User: What chemical problem does this site on the Cupin 2 conserved barrel domain-containing protein from Alcaligenaceae pose for a 68-residue minibinder?

Target: MTRHLARILAGTLCAAAAAAQAQSPADIALLGPELAAQQGRVVLHEDATHHIRTIRATLPPNQDLQPHGPDQGYFIVTVISGTLELGFGTEFDATRLQTLPPGSVFTHPVSQKHFARTGDEPVVLQITSIQPD

Starting binder: SFDARNLSYDELREELRKLVYELAKEYGREDDPEMKKEAVDYAFYYFIEGLVDNEEDFAAAIRKVLRR

Co-folded model of the target and the binder:
């Protein structure tokens, strides 16, 4: 008669999610593609130590966005889906709009305002901002 | 007060209209529907683009338009 020794695999400790409030800037965050299905404005990541935030934002279709933007801060914008027409200046001027298809990237300089137009489809942007206090 | 992060875009626009209605009185703009609409849109796109999150910052953005 052979006795089988039961091996107890003690994988009982789920890794506790680290408290996120004071995470080191070197921490790695991985975000799945399921976030792309969310609507409206979604915060993907924040790093309070470096004053950095990444959002994904949906612009409604058929809009003219009048000139706007902060006097301070820095923005890096990627067009995720839809086509954005973009210009820089303090007055909306459709003749200065440039067409930005998905995959386009632009930065927003501190001293400039931007204006924009959306076509018949919503435009999804990913925006990383640096806004020191 | 309201928390824009918990609102749909339509709900946010409605809260911004209420805020602009109150602030327009401060600037004598009650009878300027075009400027009031501009102020709502300005604050709305400020939120969408990640420039503001709270009511105090919305009010500041709105005042930039109303004082013109």
């Amino acid at each position: 008669m052979t006795r089988h020794l039961a091996r107890i695999l003690a994988g009982t400790l789920c890794a506790a999610a680290a408290a996120a409030q004071a995470q080191s800037p070197a921490d790695i965050a991985l975000l799945g593609p399921e976030l792309a299905a969310q609507q409206g404005r979604v915060v993907l990541h924040e790093d309070a130590t470096h004053h950095i935030r990444t959002i994904r934002a949906t612009l409604p279709p058929n809009q003219d966005l009048q000139p706007h933007g902060p006097d301070q801060g820095y923005f890096i914008v990627t067009v995720i889906s839809g086509t954005l027409e973009l210009g820089f200046g303090t007055e909306f001027d459709a003749t200065r709009l440039q067409t930005l298809p998905p995959g386009s990237v632009f930065t927003h300089p501190v001293s400039q305002k931007h204006f924009a137009r959306t076509g018949d489809e919503p435009v999804v942007l990913q925006i990383t901002s640096i806004q020191p206090d | 007060s309201f928390d824009a992060r918990n609102l749909s875009y339509d709900e946010l626009r409605e809260e911004l209209r209420k805020l602009v209605y109150e602030l327009a009185k401060e600037y004598g703009r009650e009878d300027d529907p075009e400027m009031k609409k501009e102020a709502v849109d300005y604050a709305f796109y400020y939120f969408i683009e990640g420039l503001v999150d709270n009511e105090e910052d919305f009010a500041a953005a709105i005042r930039k338009v109303l004082r013109r």

Model: The site mixes charged side chains, histidines, exposed backbone and nonpolar patches across strands and loops. A binder must cover the greasy parts while compensating polar groups for the water they lose. Every structure and binding outcome here is computed rather than measured. I mark target residues as such; all others are the binder's. Each variant is compared with the template, the best design so far.

User: Tyr46 hydrogen-bonds to the target Gly69 backbone, Glu49 to target His68 and His114, and Asp53 pairs with target Arg41 and Arg53. Rate Tyr46 to Phe, Glu49 to Asp and Asp53 to Glu together as positive, negative or null for affinity.

Model: Negative, by prediction, with no reliable placement for the variant. Charges are preserved, so the missing hydroxyl or the acids' altered reach may be responsible.

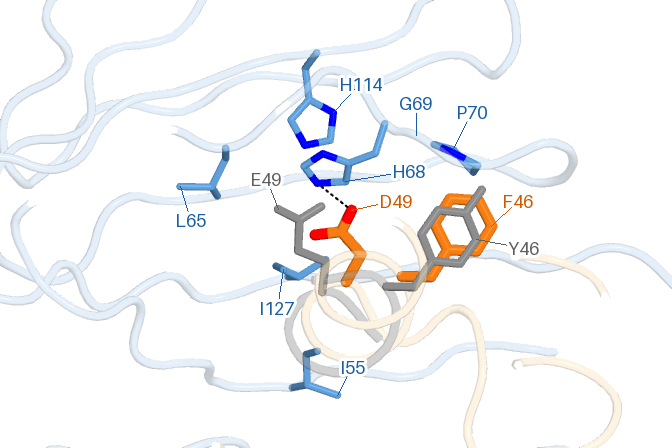
Glu49 to Asp and Tyr46 to Phe, old side chains gray and new orange, with target His68, Gly69 and His114 in blue. Dashes in these pictures mark polar contacts in a single prediction; the text counts only contacts that most of the models share.

User: Phe47 lies against target Arg41, Glu49 bonds to the target histidines, and Leu51 covers target Gly69, Pro70 and Phe75. Rank Phe47 to Val, Glu49 to Ile and Leu51 to Ser against the template.

Model: The template is predicted to bind far more strongly. The variant's position is uncertain, but it plausibly sacrifices both hydrogen bonding and nonpolar contact.

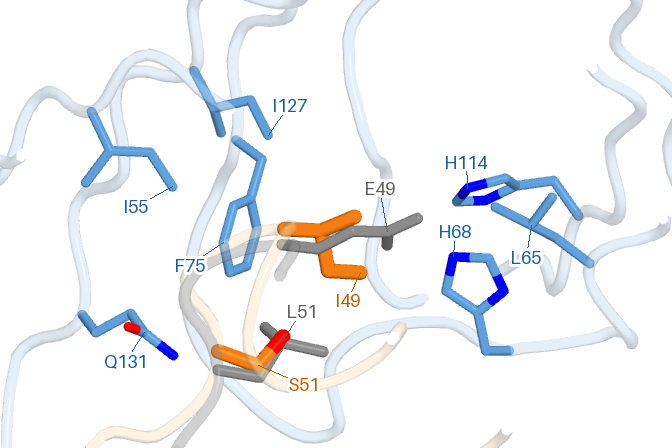
Glu49 to Ile and Leu51 to Ser, with target His68, Phe75 and His114.

User: In the binder's loops, Arg5 grazes target Arg41 and Leu51 covers the target Phe75 patch. Does Arg5 to Trp with Leu51 to Tyr favour binding or disfavour it?

Model: Neither, the prediction suggests, so the template stays. Trp5 rests on target Arg41 and Val43, while Tyr51 keeps leucine's partners, which may mean that patch has room for a ring.

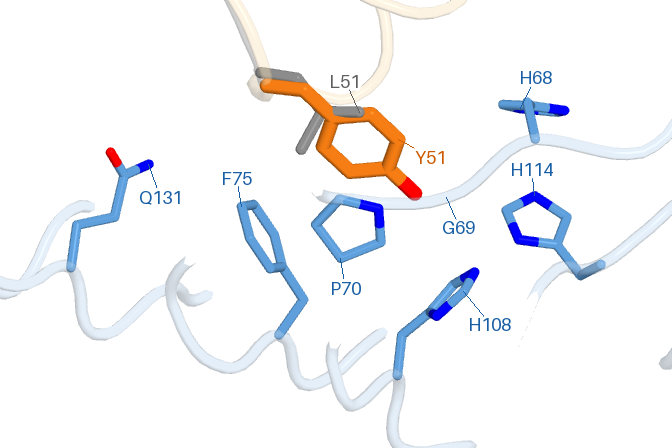
Leu51 to Tyr, with target Gly69, Pro70 and Phe75.

User: Glu49 meets the target histidines and Asp53 the target arginines. How do Glu49 to Lys and Asp53 to Tyr affect the thermodynamic favourability of binding?

Model: It drops sharply in the prediction, and no clear binding mode emerges. Reversing one negative charge and removing another probably suits this arginine-bearing surface poorly.

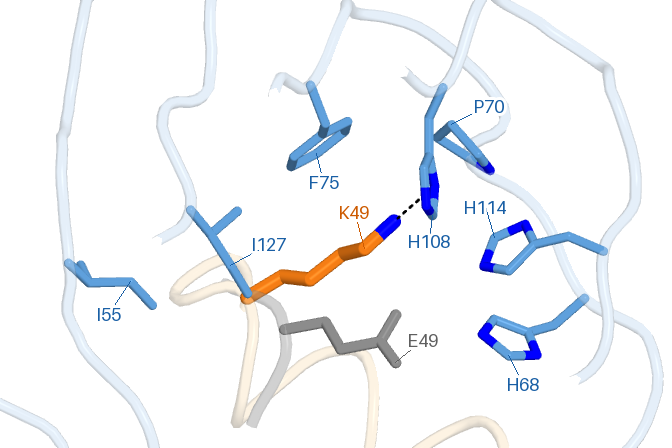
Glu49 to Lys, with target His68, His114 and Ile127.

User: Arg5 skims target Arg41, while Tyr9, in the first helix, touches target Gly40 and bonds to the target Thr58 backbone. Is Arg5 to Glu with Tyr9 to Asp harmful or helpful?

Model: Helpful, as modelled, and this becomes the template. Glu5 forms a salt bridge with target Arg41, and Asp9 makes backbone-mediated hydrogen bonds with target Gln39 and Gly40. The binder shifts, bringing Ile48 against target Gly40. Better charge matching likely contributes, though neither replacement is isolated.

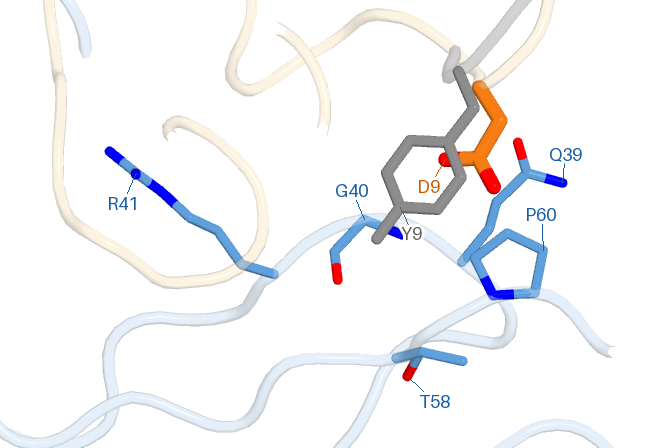
Tyr9 to Asp, with target Gln39, Gly40 and Thr58.

User: Glu5 and Phe47 both engage target Arg41. Should Glu5 to Asp with Phe47 to Arg go into affinity maturation?

Model: No; it is predicted to undermine binding severely. Asp5 hardly reaches target Arg41, Arg47 puts a like charge beside it, and Asp9 loses its contacts. Repulsion is a plausible cause.

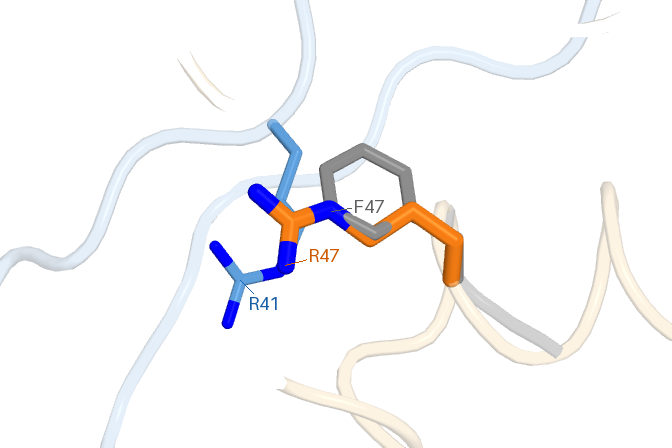
Phe47 to Arg, with target Arg41.

User: Asp3 has no lasting target contact, whereas Phe47's backbone bonds to target Arg41. How do you rate Asp3 to Val with Phe47 to Pro?

Model: Strongly negative for predicted affinity, with no dependable pose. Proline removes the aromatic ring and may distort the second helix.

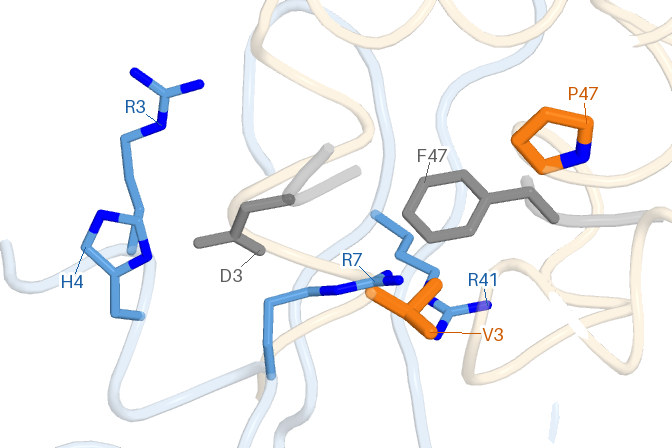
Phe47 to Pro and Asp3 to Val, laid onto the template's pose, with target Arg3, His4, Arg7 and Arg41.

User: Tyr45 covers target Leu59, Pro60 and Leu65 and bonds to target Gln63; Tyr46 meets target His68 and Gly69. Rank Tyr45 to Arg with Tyr46 to Gln against the template.

Model: The template is far stronger computationally. In a shifted pose, Arg45 touches target Leu65 and His68, Gln46 bonds to that histidine, and Phe44 leaves target Pro60. Uncovering the nonpolar patch may be the cost.

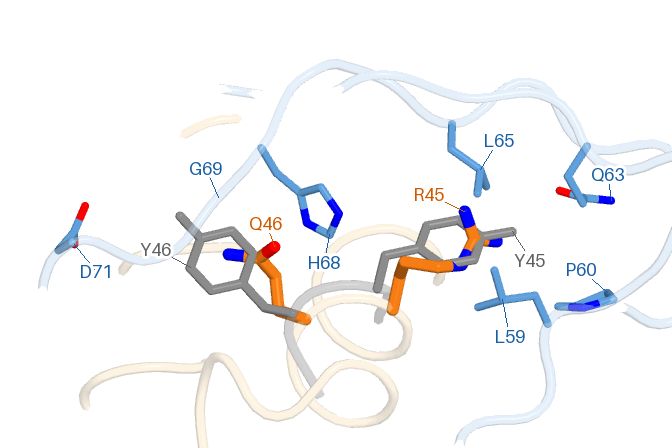
Tyr45 to Arg and Tyr46 to Gln, with target Leu59, Leu65 and His68.

User: Phe44 rests on target Pro60, and Phe47 on target Arg41. Does Phe44 to Ile with Phe47 to Tyr favour binding or disfavour it?

Model: It disfavours it in the model. Tyr47 keeps the old contacts, but Ile44 finds no steady partner. The binder shifts, gaining some contacts but detaching Asp9 and bringing Lys64 near target Lys113, probably a poor trade.

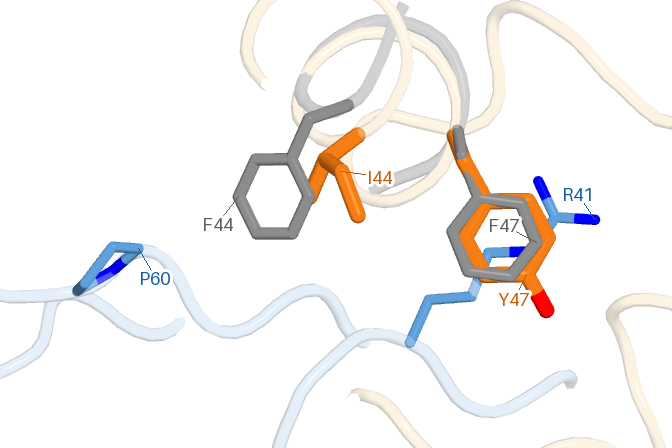
Phe47 to Tyr and Phe44 to Ile, with target Arg41 and Pro60.

User: Asn6 and Leu7 lack steady target contacts; Asp9 holds target Gln39 and Gly40. How do Asn6 to Gly, Leu7 to Met and Asp9 to Glu affect the favourability of binding?

Model: It is computed to go down. Glu9 keeps the bond to target Gly40 but loses target Gln39. The longer acid may fit less well, or glycine may loosen the binder's loop.

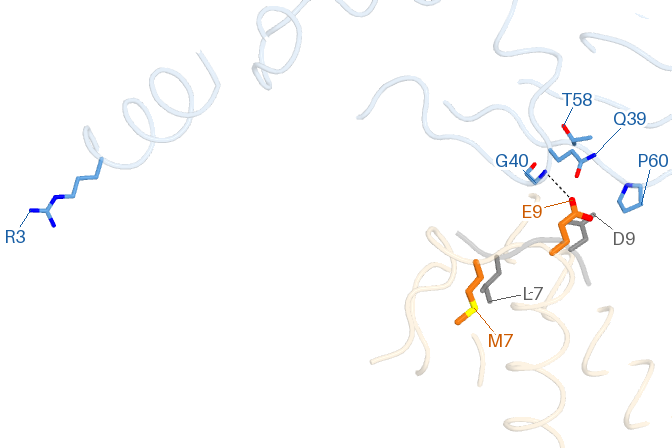
Asp9 to Glu and Leu7 to Met, with target Gln39 and Gly40.

User: Asp9 grips that target loop, and Glu49 the target histidines. Is Asp9 to Glu with Glu49 to Ala harmful or helpful?

Model: Very harmful, by prediction, leaving the placement unresolved. Alanine's side chain cannot hydrogen-bond, which likely adds to any cost of Glu9.

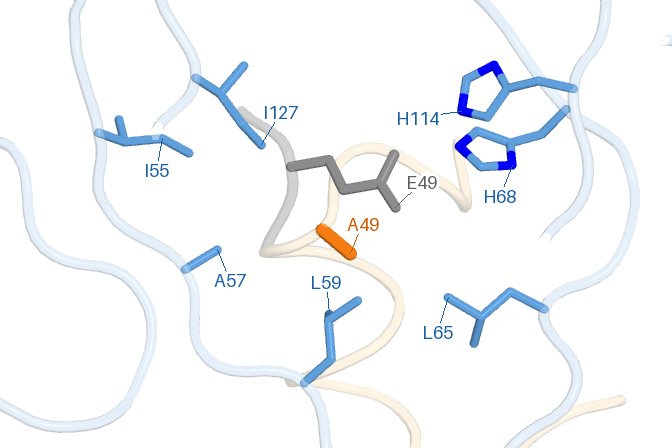
Glu49 to Ala, with target His68, His114 and Ile127.

User: Glu5 pairs with target Arg41, and Phe47 leans on it. Should Glu5 to Asp with Phe47 to Tyr go into affinity maturation?

Model: Optional; predicted binding seems unaffected, and the template stays. Asp5 makes the salt bridge here, and Tyr47 preserves the ring contact. That points toward Arg47 and Ile44 as the liabilities in their earlier pairings.

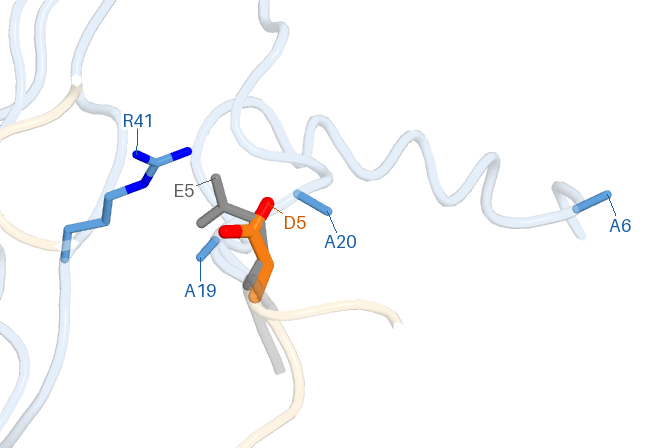
Glu5 to Asp, with target Arg41.

User: Phe2 has no regular partner, Tyr46 bonds to target Gly69, and Phe47 meets target Arg41. Rate Phe2 to Asn, Tyr46 to Phe and Phe47 to Val.

Model: Strongly negative, the calculation suggests, with no trustworthy pose. Losing the hydroxyl at 46 and the ring at 47 could both matter.

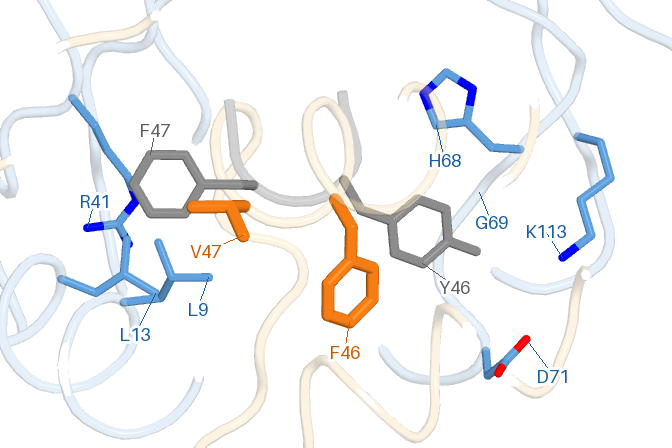
Tyr46 to Phe and Phe47 to Val, with target Arg41, His68 and Gly69.

User: Asp3 lacks a steady partner, Glu5 pairs with target Arg41, and Asp53 with target Arg41 and Arg53. Rank Asp3 to Asn, Glu5 to Asp and Asp53 to Ser against the template.

Model: The template is expected to bind much more strongly. Asp5 retains its bridge, but Ser53 only brushes target Arg53, and Asp9 detaches as the binder shifts. The lost salt bridges at 53 are the likeliest cause.

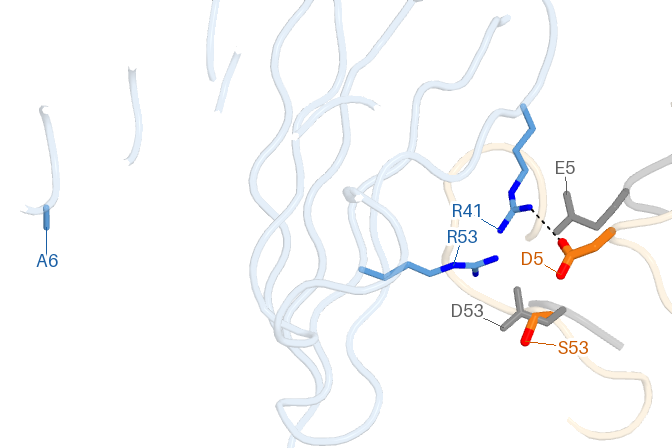
Asp53 to Ser and Glu5 to Asp, with target Arg41 and Arg53.

User: Tyr46 contacts target His68 and Gly69, and Asp53 the target arginines. Does Tyr46 to Trp with Asp53 to Tyr favour binding or disfavour it?

Model: It heavily disfavours modelled binding, and no convincing complex emerges. Added bulk and the missing carboxylate may both contribute.

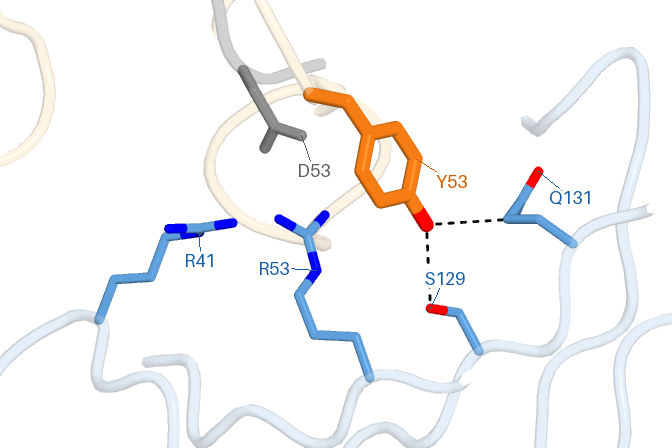
Asp53 to Tyr, with target Arg41 and Arg53.

User: Ser8 grazes target Gln39, Tyr46 meets target His68 and Gly69, and Ile48 touches target Gly40. How do Ser8 to Thr, Tyr46 to Gln and Ile48 to Leu affect the favourability of binding?

Model: It goes up in the prediction, and all three enter the template. Thr8 stays peripheral, Gln46 keeps the bond to target Gly69, Leu48 also reaches target Leu59, and Glu5 settles against target Arg41. Leucine's extra nonpolar contact may help, while position 46 apparently can do without a ring.

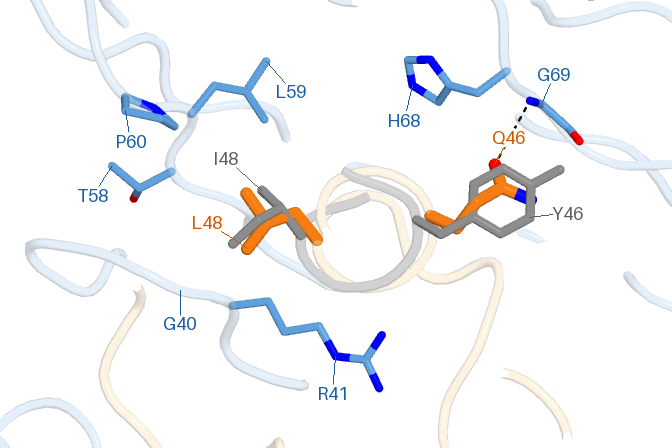
Ile48 to Leu and Tyr46 to Gln, with target Gly40, Leu59 and Gly69.

User: Phe47 lies on target Arg41, and Lys64, in the third helix, pairs with target Asp71. Is Phe47 to Glu with Lys64 to His harmful or helpful?

Model: Very harmful, as computed, with the pose undetermined. An acid near the arginine probably cannot substitute for the ring's broad contact, and mostly neutral histidine would weaken the salt bridge.

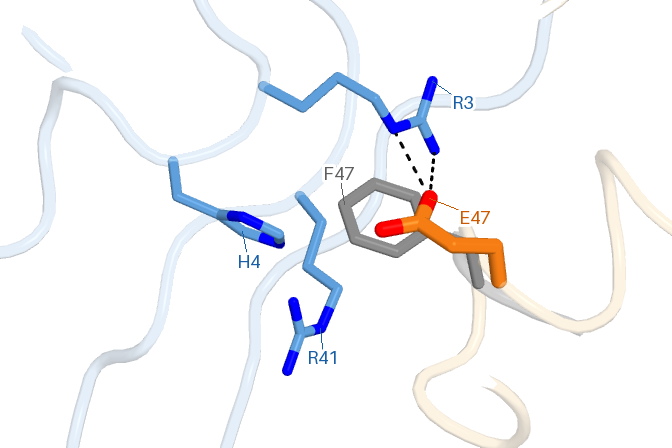
Phe47 to Glu, with target Arg41.

User: Leu51 covers target Gly69, Pro70 and Phe75; Asp57, in the third helix, has no consistent contact. Should Leu51 to Ile with Asp57 to Glu go into affinity maturation?

Model: Yes; it is predicted to boost binding and becomes the template. Ile51 keeps the same partners, Glu57 gains none, and Gln46 now rests against target His68. These small contact changes do not clearly explain the gain.

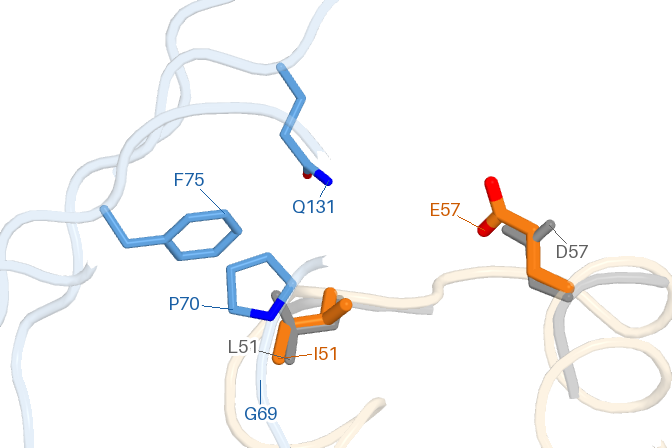
Leu51 to Ile and Asp57 to Glu, with target Gly69, Pro70 and Phe75.

User: Thr8 skims target Gln39, and Phe47 engages target Arg41. Rate Thr8 to Tyr with Phe47 to Gln.

Model: Strongly negative for predicted affinity, with no secure placement. This fits a preference for a ring at 47, although Tyr8 may contribute.

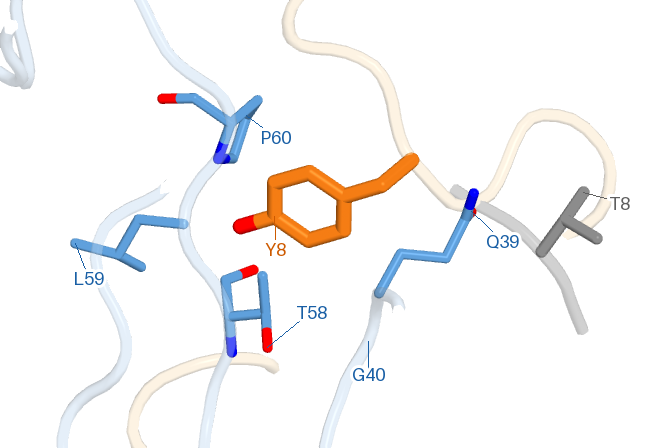
Thr8 to Tyr, laid onto the template's pose, with target Gln39, Gly40 and Thr58.

User: Which design comes out best overall?

Model: The one carrying Glu5, Thr8, Asp9, Gln46, Leu48, Ile51 and Glu57. It has a confidently modelled interface and is predicted to bind far better than the start.

Final binder: SFDAENLTDDELREELRKLVYELAKEYGREDDPEMKKEAVDYAFYQFLEGIVDNEEEFAAAIRKVLRR

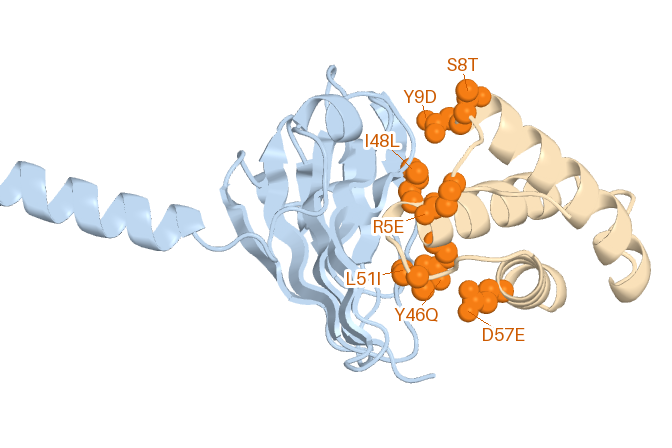
The final complex, target pale blue and binder pale orange, with side chains that differ from the start as orange spheres.

User: What does this target want from a binder?

Model: The predictions favour an interface carried by the second helix and the following loop, with well-placed acids: Glu49 for target His68 and His114, and Asp53 for target Arg41 and Arg53. In support, an acid at 5 pairs with target Arg41, Asp9 holds target Gln39 and Gly40, and Lys64 meets target Asp71.

They also favour Phe or Tyr at 47 against target Arg41, Tyr45 and Leu48 around target Leu59, and Ile51 on target Pro70 and Phe75. Position 46 suits a donor that reaches the target Gly69 backbone, such as Gln or Tyr.

Because replacements come in groups, these individual preferences are inferences. The predictions argue against removing the acids at 49 and 53, putting arginine at 45, or giving up the aromatic ring at 47.